# A nanobody against the proteic killer suppression protein

The surface this nanobody covers is a largely helical patch on the proteic killer suppression protein of Pseudomonadota, where arginine side chains lie among exposed backbone groups and a tyrosine ring. All structures and outcomes here are computed, and none has been measured.

Target sequence: MIVSFRHKGLEILYRTGSARGVQAAHASKLNRILAALDAAATATELNQPGYKLHPLKGGLRGHWSVWVSGNWRVTFRFVGADVELVDYQHYH

Starting nanobody: EVQLVESGGGVVQPGGSLRLSCVASRITVSGRKMAWYRQTPGNQRDWLATIFPKGSTDYADSVKGRFTVSRDNAKNTVYLQMNSLRPEDTALYYCRDFLDGYWGQGTLVTVSS

Structure prediction before any mutation:
Amino acid sequence: MIVSFRHKGLEILYRTGSARGVQAAHASKLNRILAALDAAATATELNQPGYKLHPLKGGLRGHWSVWVSGNWRVTFRFVGADVELVDYQHYH
Amino acid sequence: EVQLVESGGGVVQPGGSLRLSCVASRITVSGRKMAWYRQTPGNQRDWLATIFPKGSTDYADSVKGRFTVSRDNAKNTVYLQMNSLRPEDTALYYCRDFLDGYWGQGTLVTVSS
């Protein structure tokens, strides 16, 4: 289950359903990604069609990425069956 | 096809209690993230409470300690127990499914002496 966020707007979406802190067009897919993260025991369970799951390198080694839309992604790290540091960010 | 039907609203005196129900069809409430909101005329819907798939709950500060969200999987129903009601709790109350974004039609709660 998700235990922490890096992105405040995504945390508000997760807790309350308010999309004020995220792009409105992404809200539906973000809700589905968040539900999958809550249900997952391992990162590989996020390997779903359209998610483009992949591991990250460098300063985010040990984190994973799933695709939202365009250049946007959700990143996260598993610690056991819990998910931490969930972030929502733009690719470069 | 999917319906969420709220009920249990009514008129109650300050300090009173009500239990609202949200009966779902064509989706199951078990393992779903569900929430309650309320709305007064001319205002946006305010979030009140969330029940998470595994049963944990979260509340807005304005209702924490007075309201309790729960579910009964056998009846496919989500509840909002409202205690210590105040006139400012007067509103139209909605339930919502987070995953697909379905809303109910609402049930009116009026707190008045």
């Amino acid at each position: 289950m998700i235990v922490s966020f890096r992105h405040k707007g995504l945390e508000i979406l997760y807790r309350t359903g308010s999309a004020r802190g995220v792009q409105a067009a992404h809200a539906s897919k973000l809700n589905r990604i968040l539900a999958a993260l809550d249900a997952a025991a391992t990162a590989t369970e996020l390997n779903q069609p359209g998610y483009k799951l992949h591991p990250l390198k460098g300063g985010l080694r040990g984190h994973w990425s799933v695709w939202v839309s365009g250049n946007w992604r959700v990143t996260f790290r598993f610690v056991g069956a819990d998910v931490e540091l969930v972030d929502y960010q733009h690719y470069h | 096809e999917v319906q969420l039907v709220e009920s249990g609203g009514g008129v109650v005196q300050p300090g009173g209690s009500l239990r609202l129900s949200c009966v779902a069809s064509r989706i199951t409430v078990s393992g779903r993230k569900m929430a309650w909101y309320r709305q007064t005329p001319g205002n946006q819907r305010d979030w009140l409470a969330t029940i998470f798939p595994k049963g944990s709950t979260d509340y807005a500060d304005s209702v924490k300690g007075r309201f309790t969200v729960s579910r009964d999987n056998a009846k496919n129903t989500v509840y909002l127990q409202m205690n210590s009601l105040r006139p400012e709790d007067t509103a139209l109350y909605y339930c919502r499914d987070f995953l697909d974004g379905y809303w109910g039609q609402g049930t009116l709660v009026t707190v008045s002496s």

Residues are numbered sequentially along each chain, without an antibody numbering scheme. Each candidate is made from the best design so far, called the working design, and compared with it.

## CDR3 and the neighbouring loops

Problem: What does F98→L do in the binder's CDR3?

Solution: The predicted effect is positive, and the mutation enters the working design. Phenylalanine rests against target R15, T16 and G17. Leucine gives up R15 but keeps the other two, and a backbone hydrogen bond now links it to target N31. The smaller side chain may let the loop settle where that bond can form.

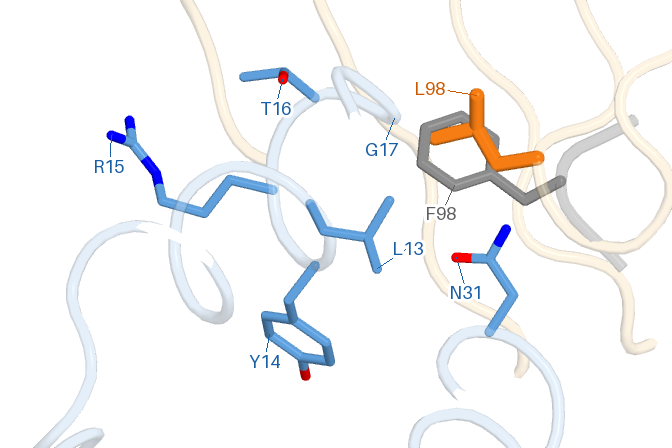
Close-up of F98→L near target R15, T16, G17 and N31, with the old side chain gray, the new one orange and target residues blue. Here and below, any dashes link polar atoms that lie close in one sampled model; the text follows the consensus of the predictions, so the two can differ.

Problem: How does the binder fare with P53→S in CDR2 and L99→R in CDR3?

Solution: Together they have a strongly negative predicted effect, and neither is kept. P53 has no lasting contact with the target, while L99 lies against target R32. The candidate has no reliably placed complex. An arginine facing an arginine could be repelled, and losing proline could loosen CDR2, but the two causes cannot be separated.

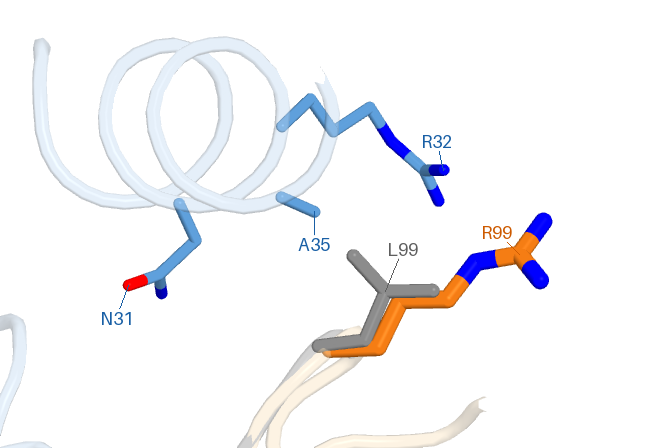
L99→R near target N31, R32 and A35, with the candidate overlaid on the earlier pose.

Problem: What follows from K33→Y in CDR1?

Solution: The predicted effect is large and negative, so lysine stays. Its amino group donates a hydrogen bond to the backbone of target Y14, whereas with tyrosine no dependable binding pose emerges. A rigid ring is probably poorly suited to reaching a backbone oxygen that a flexible, charged chain can approach.

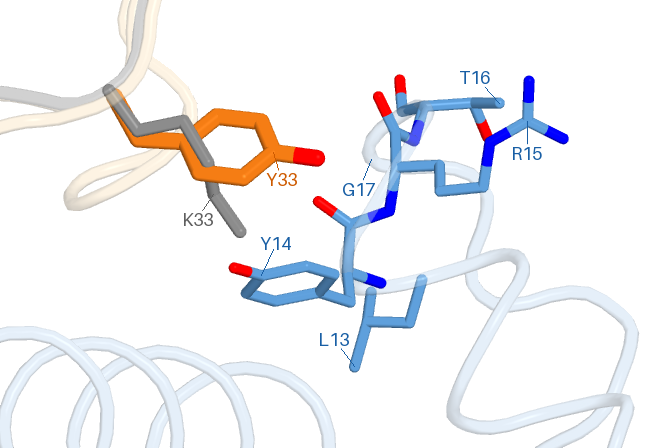
K33→Y beside target L13 through G17, with the candidate superimposed on the earlier pose.

Problem: What happens with D100→G in CDR3?

Solution: This candidate is dropped, as the predicted effect is strongly negative. Aspartate forms a salt bridge with target R32, and with glycine the binder's placement becomes uncertain. Glycine removes the negative charge and also frees the backbone, and either could contribute.

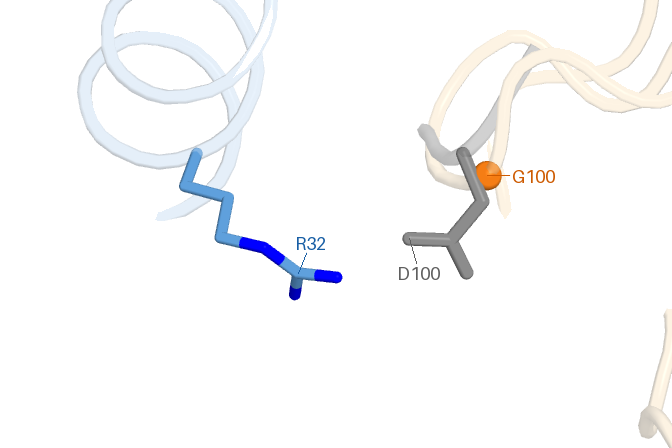
D100→G and target R32, with the candidate placed on the earlier pose.

Problem: What is the result of L99→Q in CDR3?

Solution: It has a large negative predicted effect and is set aside. Leucine sits against target R32, but the glutamine candidate docks differently, with Q99 only grazing target M1. An arginine has a hydrocarbon stem beneath its charged tip, and leucine plausibly covers that stem better than a polar amide does.

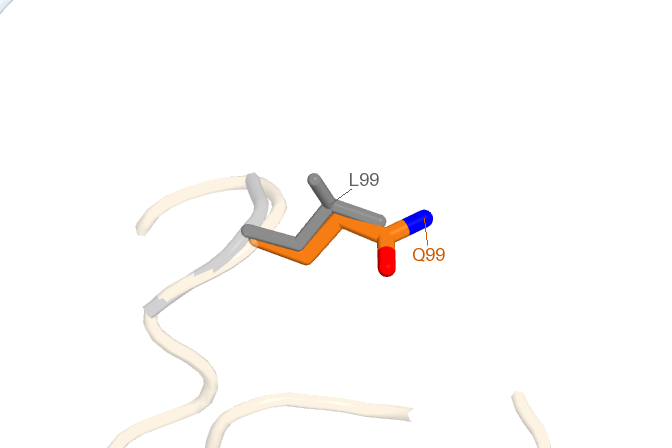
L99→Q with the old binder overlaid on the new pose, where no target residue is near enough to draw.

## Around the target's Y14 and N31

Problem: How does F52→E in CDR2 change the design?

Solution: The predicted effect is sharply negative, and phenylalanine remains. Its ring lies against target Y14, while the glutamate candidate finds no convincing pose. The mutation removes a broad nonpolar face and brings a negative charge near target D38, both plausible reasons for the loss.

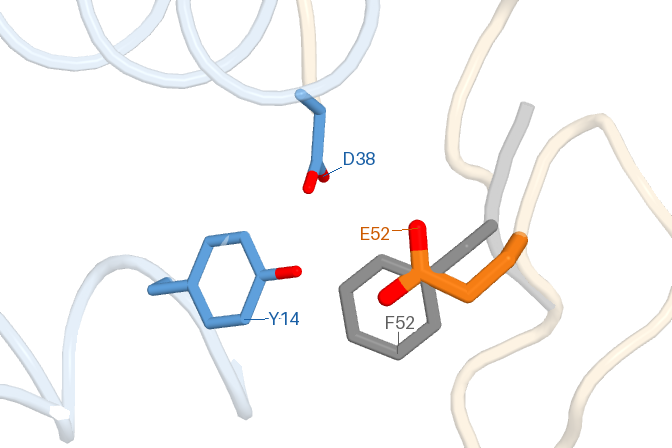
F52→E near target Y14 and D38.

Problem: What comes of K33→R in CDR1?

Solution: Here the predicted effect is strongly positive, and R33 joins the working design. Lysine hydrogen-bonds to the backbone of target Y14. Arginine keeps that bond, adds others to the backbone of target L13 and to target N31, and also lies against Y14. The charge is the same, so the gain likely comes from the longer reach and the flat guanidinium group, which donates hydrogen bonds in several directions.

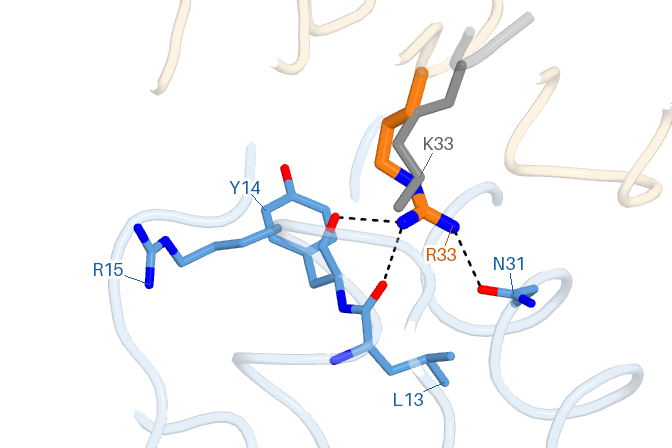
K33→R among target L13, Y14, R15 and N31.

Problem: What do F52→L in CDR2 and L99→F in CDR3 do together?

Solution: Their joint predicted effect is strongly negative, and both are discarded. L52 still touches target Y14, as phenylalanine does. F99 keeps leucine's contact with target R32 and extends to target A35. These contacts do not explain the loss, and neither mutation can be singled out. Touching more of the target evidently need not improve a design.

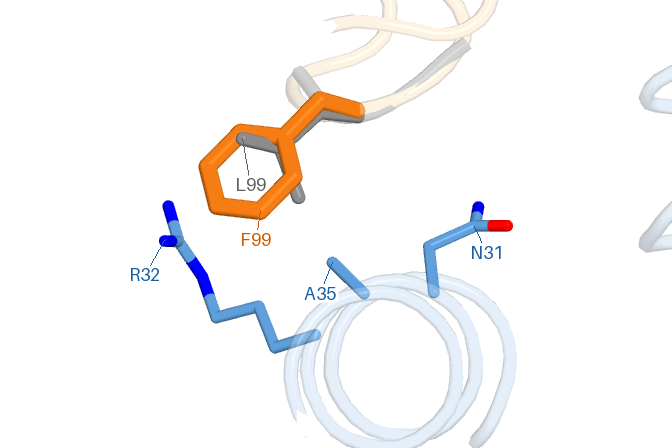
L99→F near target N31, R32 and A35.

Problem: How does the pair F52→W and Y59→R, both in CDR2, fare?

Solution: The pair has a positive predicted effect, and both mutations are carried forward. Where phenylalanine only leans on target Y14, tryptophan lies against Y14 and R15 and hydrogen-bonds to Y14. Y59 only brushes target R15, and R59 has no consistent contact. The larger indole ring, with its NH donor, is the more visible explanation, but the credit belongs to the pair because neither mutation is tested alone.

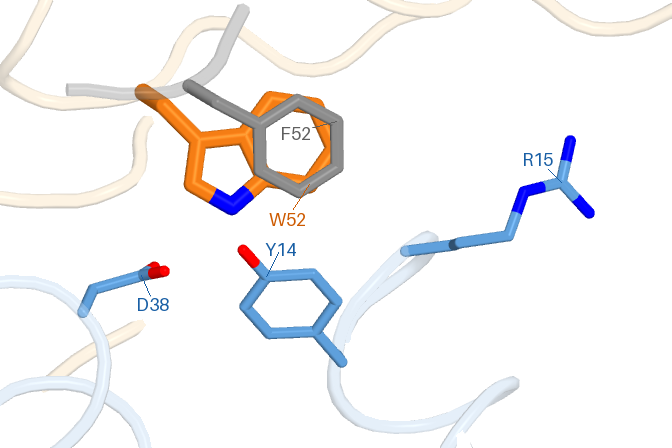
F52→W beside target Y14, R15 and D38.

Problem: What is the outcome of R33→K in CDR1 with L98→F in CDR3?

Solution: The predicted effect is negative by a wide margin, so R33 and L98 stay. Lysine retains only the hydrogen bond to the backbone of target Y14, losing the bonds to target L13 and N31 and the packing against Y14. Phenylalanine spreads over target R15, T16 and G17, where leucine now touches only G17, but lacks the backbone bond to N31. Both links to N31 thus disappear, and the result agrees with the earlier separate gains at these positions.

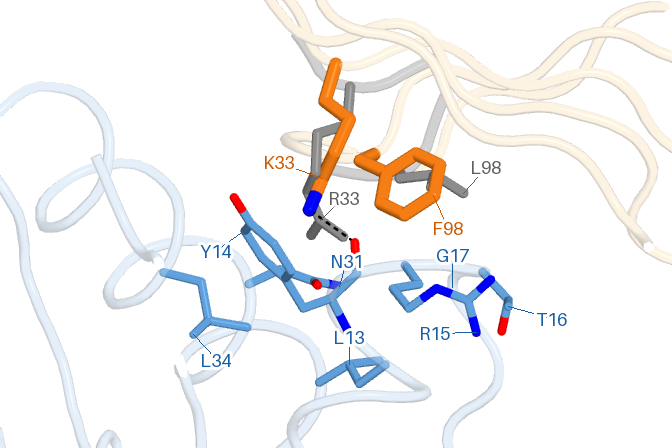
L98→F and R33→K near target L13 through G17, N31 and L34.

## CDR2 and CDR3 along the target's R15 and R32

Problem: What does D100→Y do in CDR3?

Solution: Its predicted effect is negative, and aspartate is retained. The salt bridge with target R32 disappears, and tyrosine makes no persistent contact in its place. Aromatic rings can stack on arginine, but this one does not appear to, which suggests that the charge is what counts here.

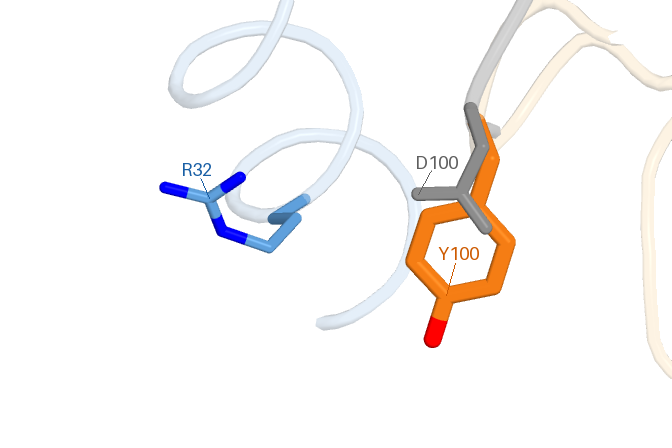
D100→Y next to target R32.

Problem: What follows from T50→W in CDR2?

Solution: A large negative predicted effect rules this candidate out. Threonine hydrogen-bonds to the backbone of target R15. With tryptophan the binder adopts another pose, in which W50 rests on target N31, L34 and A35. The indole is probably too bulky for the original arrangement, and its new contacts do not compensate.

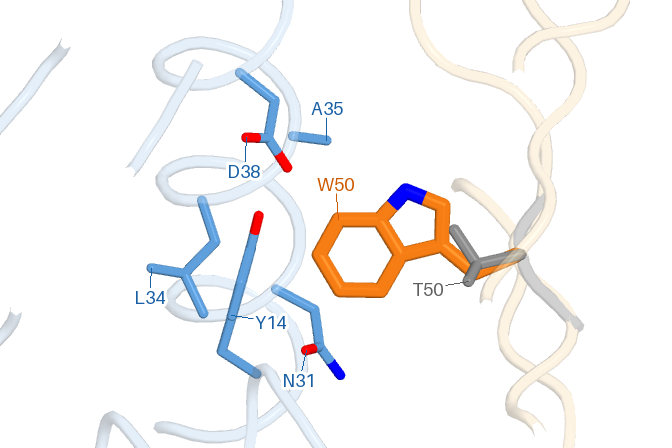
T50→W near target Y14, N31, L34, A35 and D38, with the old binder overlaid on the new pose.

Problem: How does T50→R in CDR2 fare?

Solution: The predicted effect is again strongly negative, and threonine stays. In place of the complex with a hydrogen bond to the backbone of target R15, there is no trustworthy pose. Arginine can donate hydrogen bonds, but it is long and would bring a positive charge toward R15. Taken with the tryptophan result, this suggests a site with room only for a small side chain.

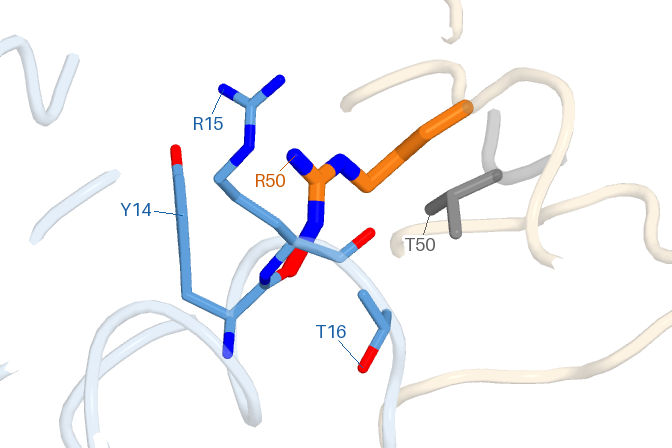
T50→R beside target Y14, R15 and T16.

Problem: What happens with W52→I in CDR2?

Solution: The working design keeps tryptophan, since the predicted effect is negative. The packing against target Y14 and R15 is lost, along with the hydrogen bond to Y14. I52 touches target M1 instead, as does binder K54. Being hydrophobic seems insufficient here, because isoleucine has neither a flat face nor a side-chain donor.

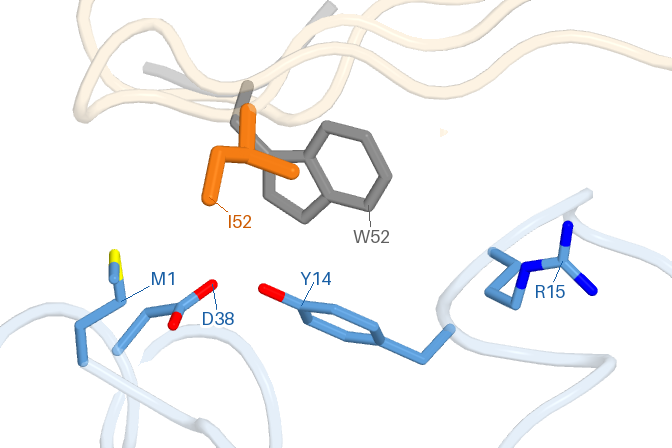
W52→I near target M1, Y14, R15 and D38.

Problem: What is the result of L99→E in CDR3?

Solution: The predicted effect is heavily negative, and the mutation is left behind. Leucine's packing against target R32 goes, and glutamate finds no stable partner. The pose shifts, and binder D100 loses its salt bridge with R32 too. Although an acid near an arginine looks attractive, leucine's nonpolar contact may be what holds the neighbouring aspartate in position.

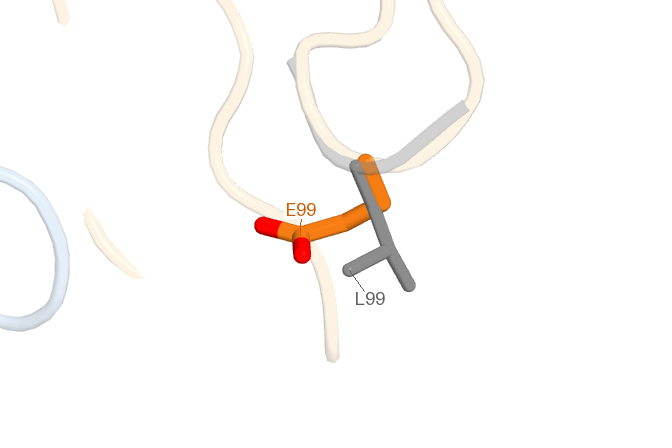
L99→E with the old binder superimposed on the new pose, where no target residue is close enough to show.

Problem: What comes of combining W52→I in CDR2 with L99→Q in CDR3?

Solution: For this pair the predicted effect is strongly negative, and neither is adopted. I52 again trades tryptophan's contacts with target Y14 and R15 for target M1. Q99 only skims target N31, R32 and A35, where leucine sits firmly on R32. Binder L98 gains contact with target T16, which does not rescue the candidate. Each mutation is unfavorable alone, L99→Q on an earlier design, so both probably contribute.

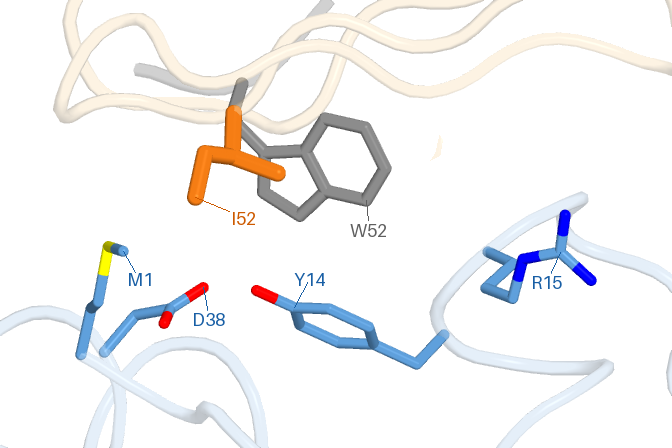
W52→I among target M1, Y14, R15 and D38.

Problem: How does D100→N in CDR3 change the design?

Solution: The predicted effect is negative, so D100 remains. The salt bridge with target R32 is lost, and asparagine keeps no regular contact with the target. Because it is nearly the shape of aspartate but uncharged, this is the clearest sign that the position needs a negative charge.

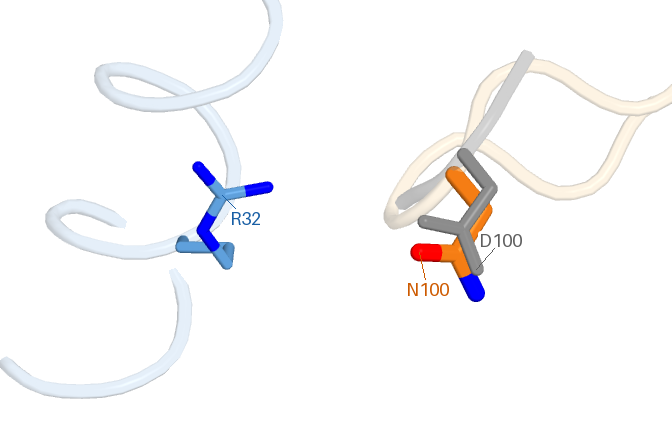
D100→N beside target R32.

## The whole interface

The best design overall carries K33→R, F52→W, Y59→R and F98→L. Relative to the starting nanobody the predicted effect is strongly positive, and the interface is modelled with confidence.

Final nanobody: EVQLVESGGGVVQPGGSLRLSCVASRITVSGRRMAWYRQTPGNQRDWLATIWPKGSTDRADSVKGRFTVSRDNAKNTVYLQMNSLRPEDTALYYCRDLLDGYWGQGTLVTVSS

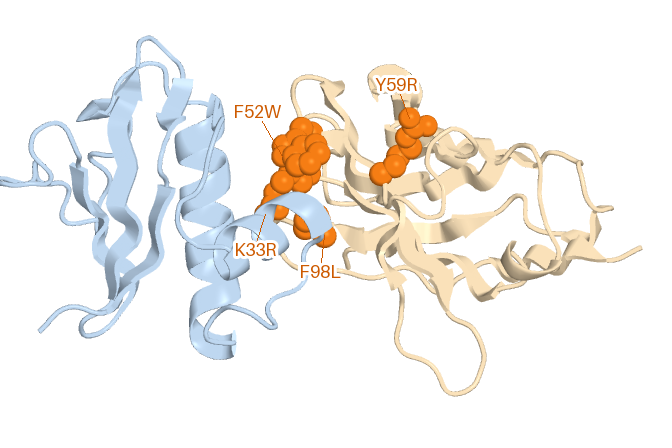
The final complex, with the target pale blue, the binder pale orange and side chains that differ from the start as orange spheres.

The predictions favor a binder that hydrogen-bonds along the target backbone from L13 to G17. Binder R33 reaches L13 and Y14 while also engaging target N31, and the small, polar T50 meets R15. Framework Y37 and CDR3 R96 bond to the backbone of target T16 and G17. These two are untested by mutation, as are binder W47, which covers target R15 and T16, and binder D58, which pairs with the charge of R15.

Around that stretch, the predictions favor a broad aromatic side chain at binder position 52, with tryptophan in the best design, and leucine over phenylalanine at 98. Target R32 appears to want two neighbouring partners, a leucine at 99 to lie against it and an aspartate at 100 to match its charge. The value of binder R59 on its own is unresolved.

The changes to avoid, by these predictions, are large side chains at binder position 50, tyrosine or lysine in place of R33, an acidic or aliphatic residue at 52, a polar or charged residue at 99, and loss of the negative charge at 100.